The target was a ribosomal protein S18 acetylase RimI-like enzyme from Enterovirga.

Target sequence: MDTRVTAIPIRAAEPADIDALLRIEEAVFPGDRLTRRNFRHAVRSPSLLALVAGTPGDVRGYVFVETRRGSRAARLSSLAVAPDAGRAGLGRRLVLAAEQGARDRGCDLIRLEVRADNAGAIALYERAGYRRAGAEADYYDDGETALRFEKTLPADAVADTR

Starting binder sequence: MDEERERLSEEQFREVAEQLAEMQEIRERGEDDEEYDAAFDRAYDFLLSQPELSEELFEAIRELLENARDEGIITRSDYRWLMRAARFSYEDQ

Backbone model:
């Protein structure tokens, strides 16, 4: 028997989740928080896949993936995990769900930018199989460097009787 | 041919500037977050849907959004959100 914890569900975000998402923002980021407006847009937009980890009333994290009609590249644009959840495993589960969502939308590549001073996120993406694809100095408005990462998303193996 | 590309770029830039001006006007009237949110959504969708952004146009849009952030028309978070849409369109071609 594998040691197993009850998995926190990952599901599409709904309007009722927005208050919990705002609480995660307030707990995780001292500034530069996503706003209620940003979350409403993410839940409503056909170009965004917004996923949450948790149940109504107990949301522990989220991830947003942007796609464009006619593009095979997706962009992981936001990721946050509540500090009391603090588990690297939940962040990885959200990234994997984002990758599957991108594949479901026909993407075969997922890209992201991350601040060079965000060691935790960098380690998360590296462990999830992302590769450095570049860096751009003075990318953020405070002058911080963006590290660029990407991962090729092979098509899902089709379950068949062969 | 250069004239047509320059004209298209000017139209794209003007549209973003007009959307930011609309957002500012709504904020100055106060009270209706939904009207502001709709204007924000339009700006985001416009930026994400551009089939082509020249390097010059992308940099001009970046400066326009930076100024809007610095003047308080949009928050830093809104700035990043809009910039991601613009960059996605710029790099996806």
């Amino acid at each position: 028997m594998d040691t197993r914890v009850t998995a926190i569900p990952i599901r599409a975000a709904e309007p009722a989740d927005i208050d919990a998402l705002l609480r995660i923002e307030e707990a995780v980021f001292p500034g530069d928080r996503l706003t209620r407006r940003n979350f409403r847009h993410a839940v409503r937009s056909p170009s965004l896949l917004a996923l949450v980890a948790g149940t109504p009333g107990d949301v522990r994290g989220y991830v947003f993936v942007e796609t464009r009609r006619g593009s095979r590249a997706a962009r992981l644009s936001s990721l946050a995990v509540a500090p009391d959840a603090g588990r690297a495993g939940l962040g990885r589960r959200l990234v994997l769900a984002a990758e599957q969502g991108a594949r479901d939308r026909g993407c075969d590549l997922i890209r992201l930018e991350v601040r060079a001073d965000n060691a935790g996120a960098i380690a998360l993406y590296e462990r999830a199989g992302y590769r450095r694809a570049g860096a751009e100095a003075d990318y953020y408005d405070d002058g911080e460097t963006a590290l660029r990462f990407e991962k090729t998303l092979p098509a899902d193996a089709v379950a068949d009787t062969r | 041919m250069d004239e047509e590309r320059e004209r298209l770029s000017e139209e794209q830039f003007r549209e973003v500037a007009e959307q930011l001006a609309e957002m500012q006007e709504i904020r100055e009237r106060g009270e209706d977050d939904e009207e502001y949110d709709a204007a924000f959504d339009r700006a985001y969708d416009f930026l994400l849907s551009q089939p082509e952004l020249s390097e010059e146009l992308f940099e001009a849009i970046r400066e326009l959004l930076e100024n809007a952030r610095d003047e308080g028309i949009i928050t830093r978070s809104d700035y990043r959100w809009l910039m991601r849409a613009a960059r996605f369109s710029y790099e996806d071609q």

All structures and changes in binding described here were computed, not measured in the lab.

## Variant 1: D41T, R69W, R76K, D92E

Binder Asp41 hydrogen-bonded to target His41 and paired with Arg44, while binder Arg69 only grazed target Asp141. Binder Arg76 formed salt bridges with target Asp32 and Asp141, and binder Asp92 engaged target Arg68 and Ser71.

In this variant, the predicted interaction with the target was weakened. The complex could not be modelled reliably, so there were no new contacts to explain the result or single out a change. The starting design remained the parent sequence.

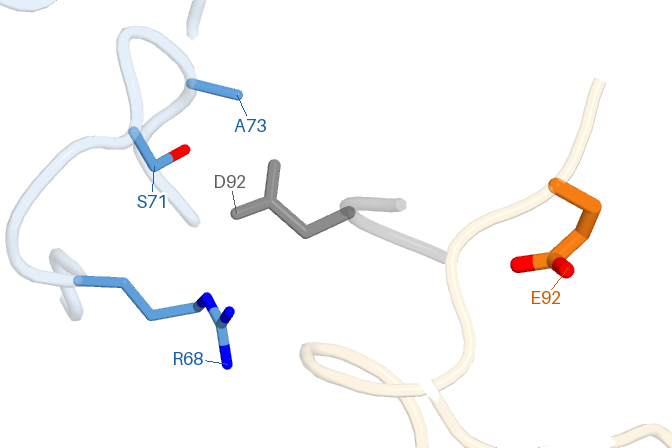
D92E near target Arg68, Ser71 and Ala73, with the variant overlaid on the parent's pose (old side chain gray, new one orange, target residues blue). In every panel, a dashed line is a polar contact in that particular model; the text follows the consensus of the predictions, so the two can differ.

## Variant 2: L48W

Leu48, in the binder's second helix, lay against target Arg68 and hydrogen-bonded to it through its own backbone.

The L48W variant was predicted to bind worse and was dropped. Tryptophan reached target Ser47, Glu66, Thr67 and Arg68, but the backbone bond to Arg68 disappeared, and binder Phe88 lost touch with Glu66. The large ring may have crowded a patch that was already well filled.

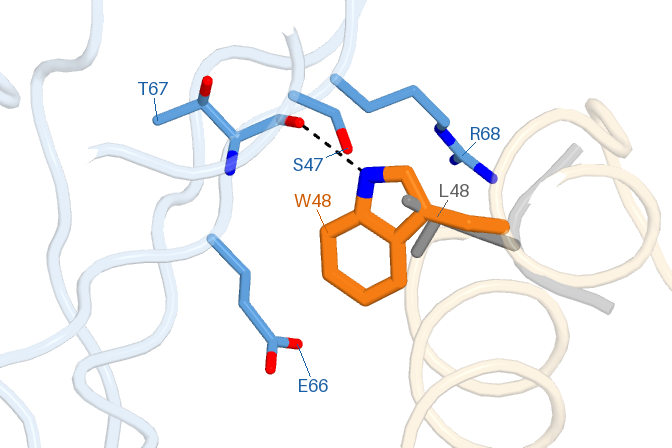
L48W beside target Ser47, Glu66, Thr67 and Arg68.

## Variant 3: F40M, D45V, T75F, F88E

Binder Phe40 rested on target Arg37, and binder Phe88 covered target Glu66, Thr67, Arg68 and Arg75. Binder Asp45 and Thr75 merely brushed target His41 and Arg37, respectively.

With these changes installed, the binder was expected to be far inferior, and they were discarded. No dependable pose emerged. Replacing the Phe88 ring with a negative charge near target Glu66 was a plausible cause, though it was not tested alone.

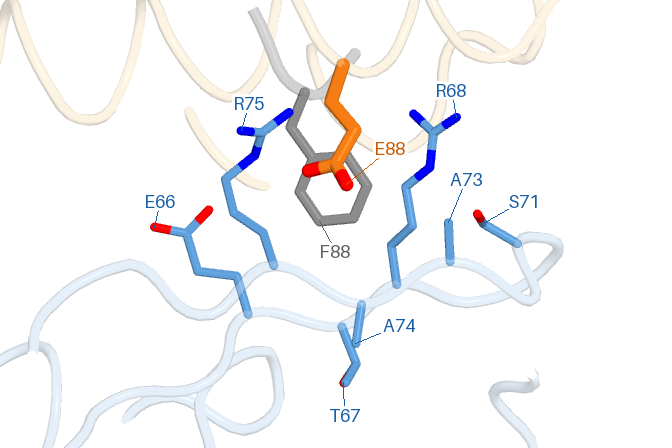
F88E with target Glu66 to Arg68 and Ala73 to Arg75.

## Variant 4: D45E

Asp45, in the binder's second helix, made only marginal contact with target His41.

D45E seemed to help predicted binding, and this variant became the parent sequence. Glutamate hydrogen-bonded to target Ser45 and Ser47 and leaned on Pro46. Its extra methylene probably brought the carboxylate within reach of this serine-bearing loop. Elsewhere, binder Asp33 gained a salt bridge with target Arg40.

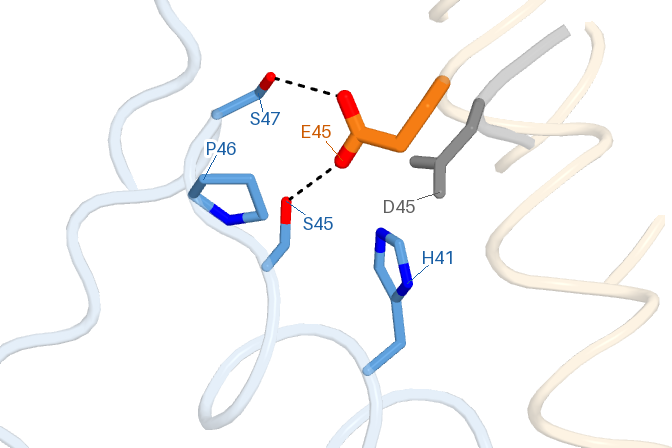
D45E near target His41, Ser45, Pro46 and Ser47.

## Variant 5: Y36D, S77H, W81H, D92N

Binder Tyr36 lay on target Arg37, and binder Ser77 hydrogen-bonded to target Asn38. Binder Trp81 spanned target Leu34, Asn38, His41, Leu48 and Phe64, while binder Asp92 held target Arg68 and Ser71.

The modelled interaction was greatly weakened, so the parent stayed. Binder Asp36 paired with target Arg37, and binder His77 bonded to the backbone of target Arg33. However, binder His81 retained only Asn38, and neutral Asn92 gave up the Arg68 salt bridge. These losses likely outweighed the new polar contacts.

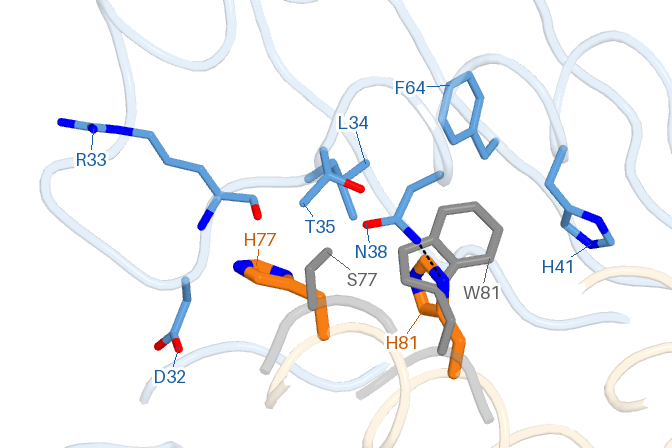
W81H and S77H among target Asp32 to Thr35, Asn38, His41 and Phe64.

## Variant 6: F40H, S89E

In the parent sequence, binder Phe40 sat against target His41, and binder Ser89 scarcely reached target Arg68.

The variant was predicted to bind about equally and was not kept. Binder His40 rested on target Arg37, and binder Glu89 met Arg68 without forming a salt bridge. Target His41 gained hydrogen bonds from binder Glu45 and Trp81 but lost one from Asp41, and the Asp33 salt bridge vanished. Gains and losses apparently balanced.

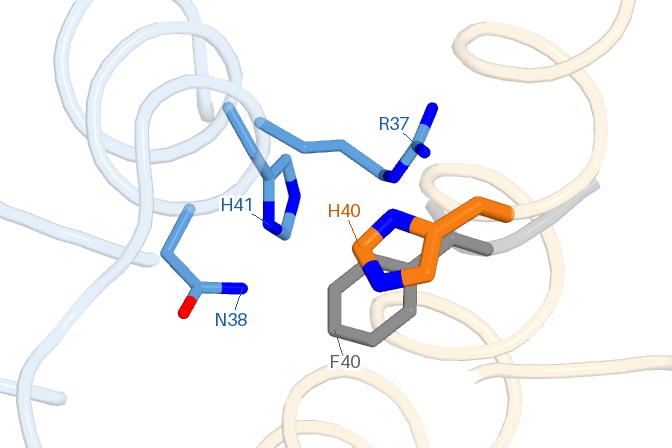
F40H near target Arg37, Asn38 and His41.

## Variant 7: F40M, Y44H, S77L, D78K

Binder Phe40 and Tyr44 both touched target His41. Binder Ser77 and Asp78 hydrogen-bonded to target Asn38, and Asp78 also paired with target Arg37.

With this set installed, the binder was computed to be much inferior, and the parent stood. The model found no trustworthy arrangement. D78K put a positive charge opposite target Arg37, making repulsion a reasonable suspect, but the other changes could also have contributed.

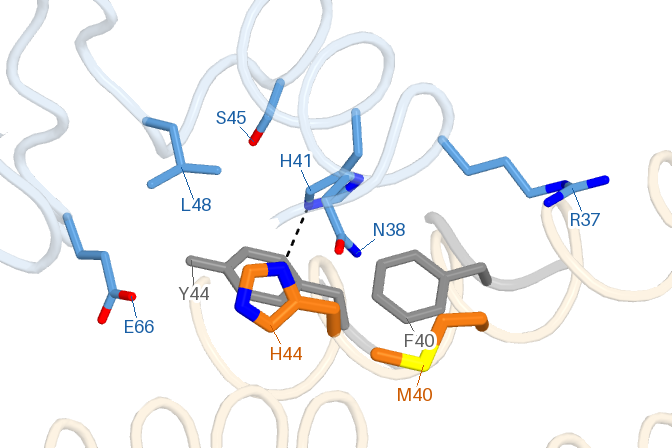
Y44H and F40M near target Arg37, Asn38, His41 and Glu66.

## Variant 8: F88Y

Phe88, in the binder's fourth helix, lay across target Glu66, Thr67 and Arg68.

F88Y looked neutral for predicted binding and was not adopted. Tyrosine kept those contacts, extended to target Ala73, Ala74 and Arg75, and hydrogen-bonded to the backbones of Glu66 and Ala73. A hydroxyl must shed water to make such bonds, which may have cancelled their benefit.

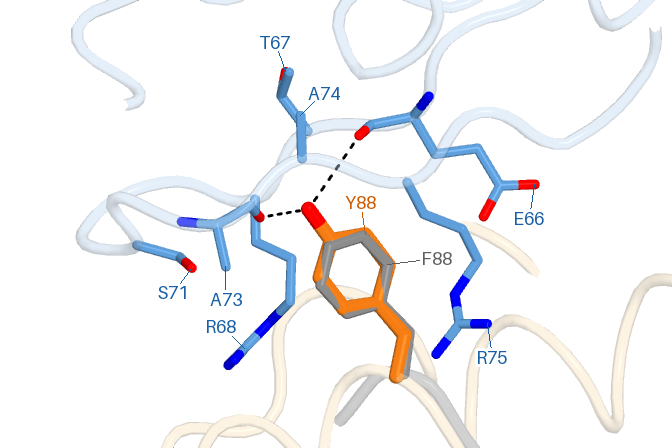
F88Y against target Glu66 to Arg68 and Ala73 to Arg75.

## Variant 9: R84T

Arg84, also in the fourth helix, formed a salt bridge with target Glu66 and touched target Arg75.

In the R84T variant, the computed interaction was weakened, and arginine was retained. Threonine still touched Arg75 but lost the salt bridge, and binder Glu45 slipped off target Pro46. The position probably needed a long, polar side chain to reach its partners.

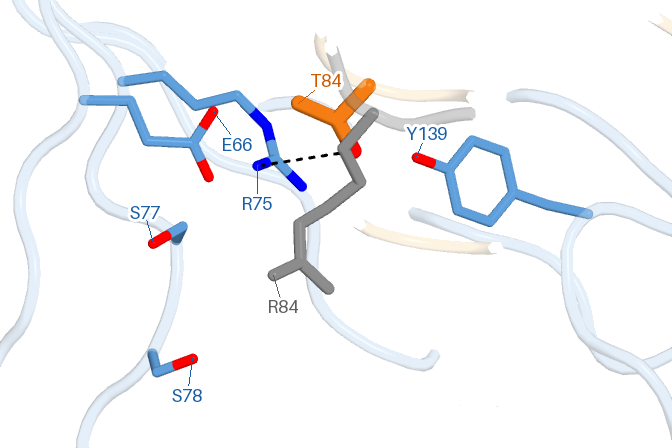
R84T near target Glu66, Arg75, Ser77 and Ser78.

## Variant 10: Y36M, R80L, R84V, D92P

Binder Tyr36 rested on target Arg37. Binder Arg80, Arg84 and Asp92 made salt bridges with target Asp141, Glu66 and Arg68, respectively.

This variant was predicted to bind worse and was set aside. Binder Met36 and Val84 hardly met the target, while Leu80 touched target Asp32 and Pro92 touched target Arg148. Binder Arg76 picked up a salt bridge with Asp32, but trading charged residues for nonpolar ones probably cost more on this highly charged surface.

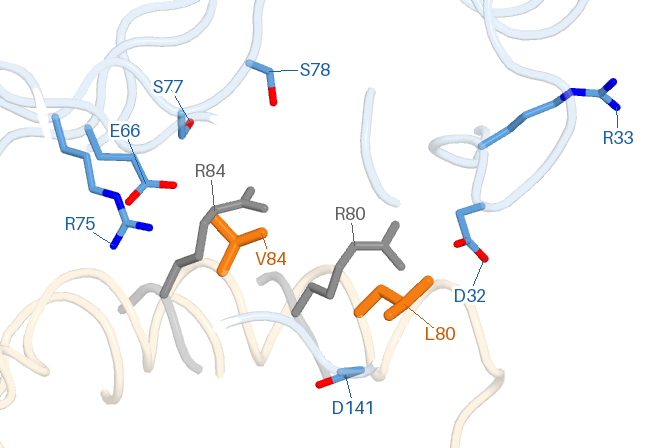
R84V and R80L near target Asp32, Glu66, Arg75 and Asp141.

## Variant 11: E45N, D92Y

Binder Glu45 engaged the target loop from Ser45 to Ser47. Binder Asp92 paired with target Arg68 and hydrogen-bonded to Ser71.

With both changes installed, the binder was expected to be inferior, so neither was kept. The shorter Asn45 lost its hold on the loop. Tyr92 spread over target Ala73 to Arg75 and Arg111 and kept a backbone bond to Arg68, but no salt bridge. Removing either acid could have explained the decline.

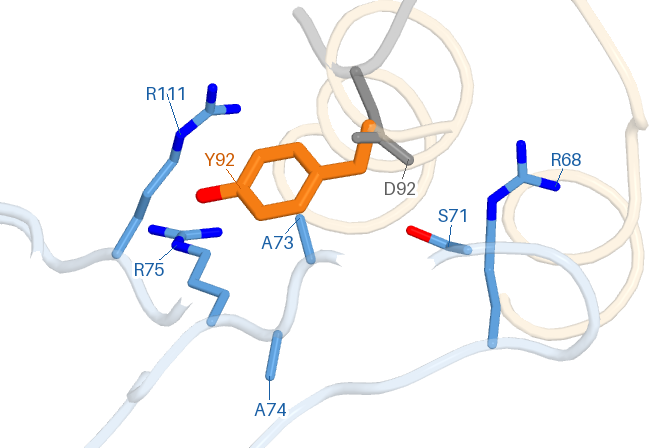
D92Y near target Arg68, Ser71, Ala73 to Arg75 and Arg111.

## Variant 12: Y36W

Tyr36, in the binder's second helix, lay against target Arg37.

Y36W appeared to leave predicted binding about the same, and the parent was unchanged. Tryptophan rested on the same arginine and found no further partner. Either aromatic face apparently served, leaving the larger ring little to add.

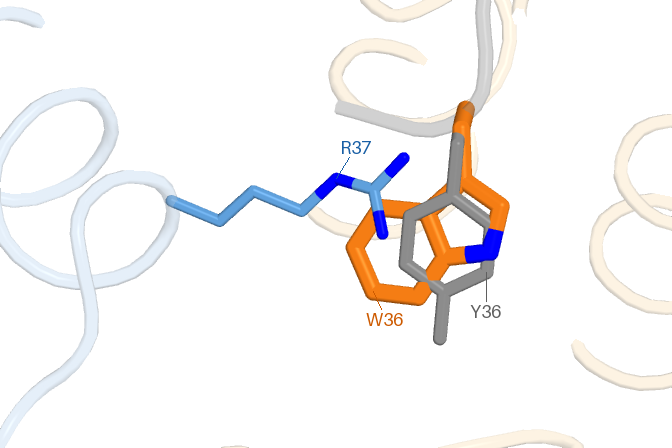
Y36W beside target Arg37.

## Variant 13: R76K, W81Y

Binder Arg76 now only skimmed target Asp141. Binder Trp81 contacted target Leu34, Asn38, His41, Leu48 and Phe64.

The predicted interaction was greatly strengthened, and this variant became the parent sequence. Lys76 remained peripheral. Tyr81 gave up target Leu48 and Phe64 but kept the other contacts, adding hydrogen bonds to His41 and the Asn38 backbone. Binder Glu45 also bonded to His41, while binder Asp41 stopped doing so. The contacts pointed to tyrosine's fit against this target helix as the likelier cause, although W81Y was never tested alone.

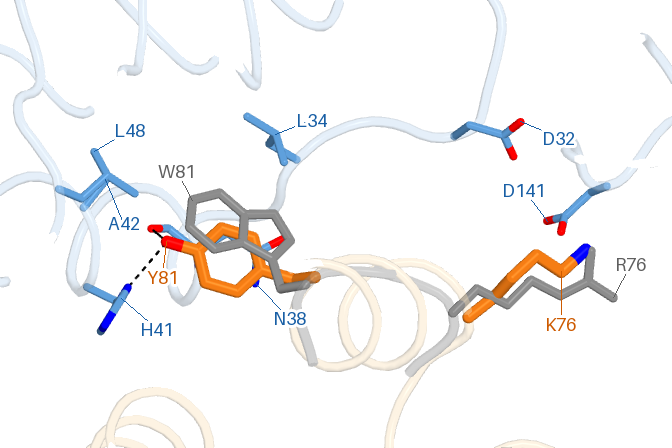
W81Y and R76K with target Asp32, Leu34, Asn38, His41 and Asp141.

## Variant 14: Y36F, Q50L, S77A, R80K

Binder Tyr36 lay on target Arg37, and the backbone of binder Gln50, in a loop, bonded to target Arg68. Binder Ser77 hydrogen-bonded to the backbone of target Arg33, and binder Arg80 paired with target Asp32 and Asp141.

The variant was predicted to bind better and became the new parent. Phe36, Leu50 and Lys80 preserved the main contacts of their predecessors, while Ala77 lost the hydrogen bond. Binder Lys76 gained a salt bridge with target Asp141. Better charge pairing there may have helped, but no single change could be credited.

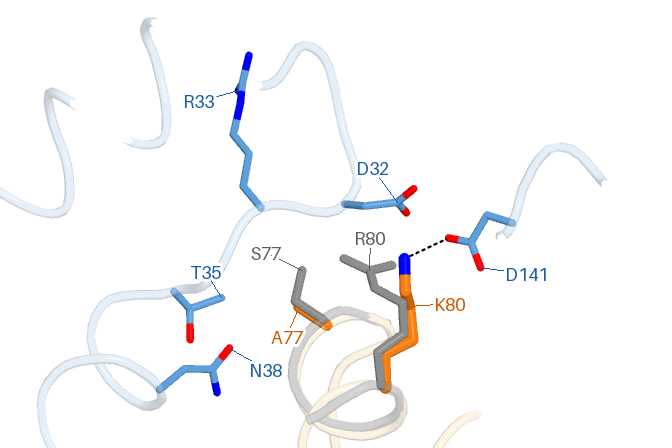
R80K and S77A near target Asp32, Arg33, Thr35, Asn38 and Asp141.

## Variant 15: L57A, F88Y

Leu57, in the binder's third helix, had no persistent contact with the target. Binder Phe88 covered target Glu66 to Arg68, Ala74 and Arg75.

With L57A and F88Y installed, the binder was expected to be about equivalent, and the parent was retained. Ala57 stayed off the interface. Tyr88 again bonded to the backbones of target Glu66 and Ala73, suggesting once more that the ring mattered more than the hydroxyl.

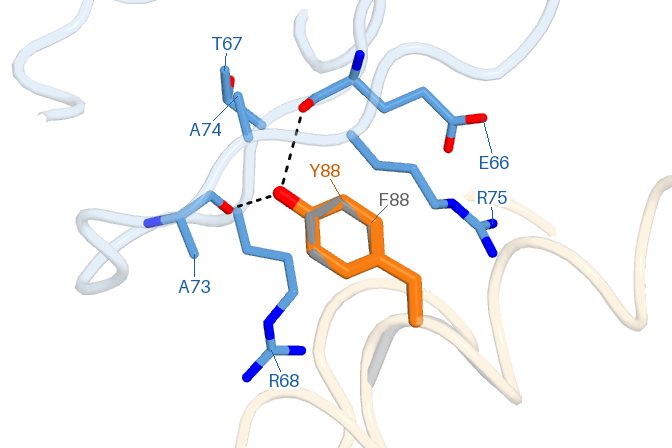
F88Y with target Glu66 to Arg68 and Ala73 to Arg75.

## What the target favored

Variant 14 was the best design, with a confidently modelled interface and far better predicted binding than the start. It carried Y36F, D45E, Q50L, R76K, S77A, R80K and W81Y.

Final sequence: MDEERERLSEEQFREVAEQLAEMQEIRERGEDDEEFDAAFDRAYEFLLSLPELSEELFEAIRELLENARDEGIITKADYKYLMRAARFSYEDQ

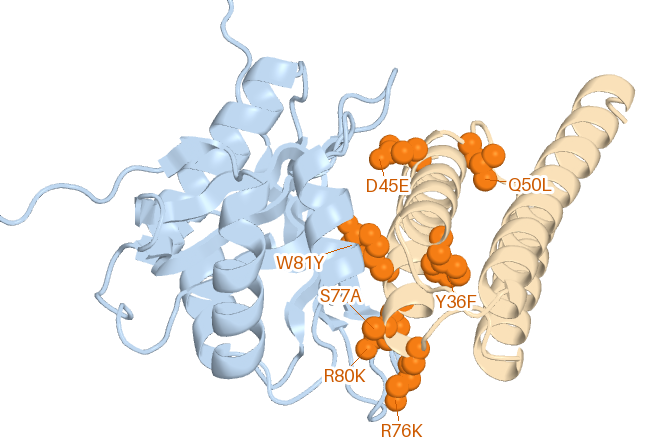
The final complex, with the target pale blue, the binder pale orange and side chains that differ from the start as orange spheres.

The predictions favored an interface built on the binder's second and fourth helices. The clearest single lesson was glutamate at binder position 45, long enough to reach target Ser45 and Ser47. Tyrosine at 81, bonded to target Asn38 and His41, accompanied the largest gain. Aromatic rings suited position 36, against target Arg37, and position 88, over target Glu66 to Arg68, with some freedom in the choice of ring.

Around these, the favored designs matched the target's charges. Binder acids at 37 and 78 faced target Arg37, and Asp92 faced target Arg68. Binder lysines at 76 and 80 met the acidic patch of target Asp32 and Asp141, while binder Arg84 ended up bonded to target Arg75, Ser77 and Ser78.

The predictions argued against bulky tryptophan at binder position 48 and a short side chain at 84. Less certainly, because these changes came in groups, they also disfavored removing the ring at 88, placing histidine at 81, reversing the charge at 78 or replacing Asp92.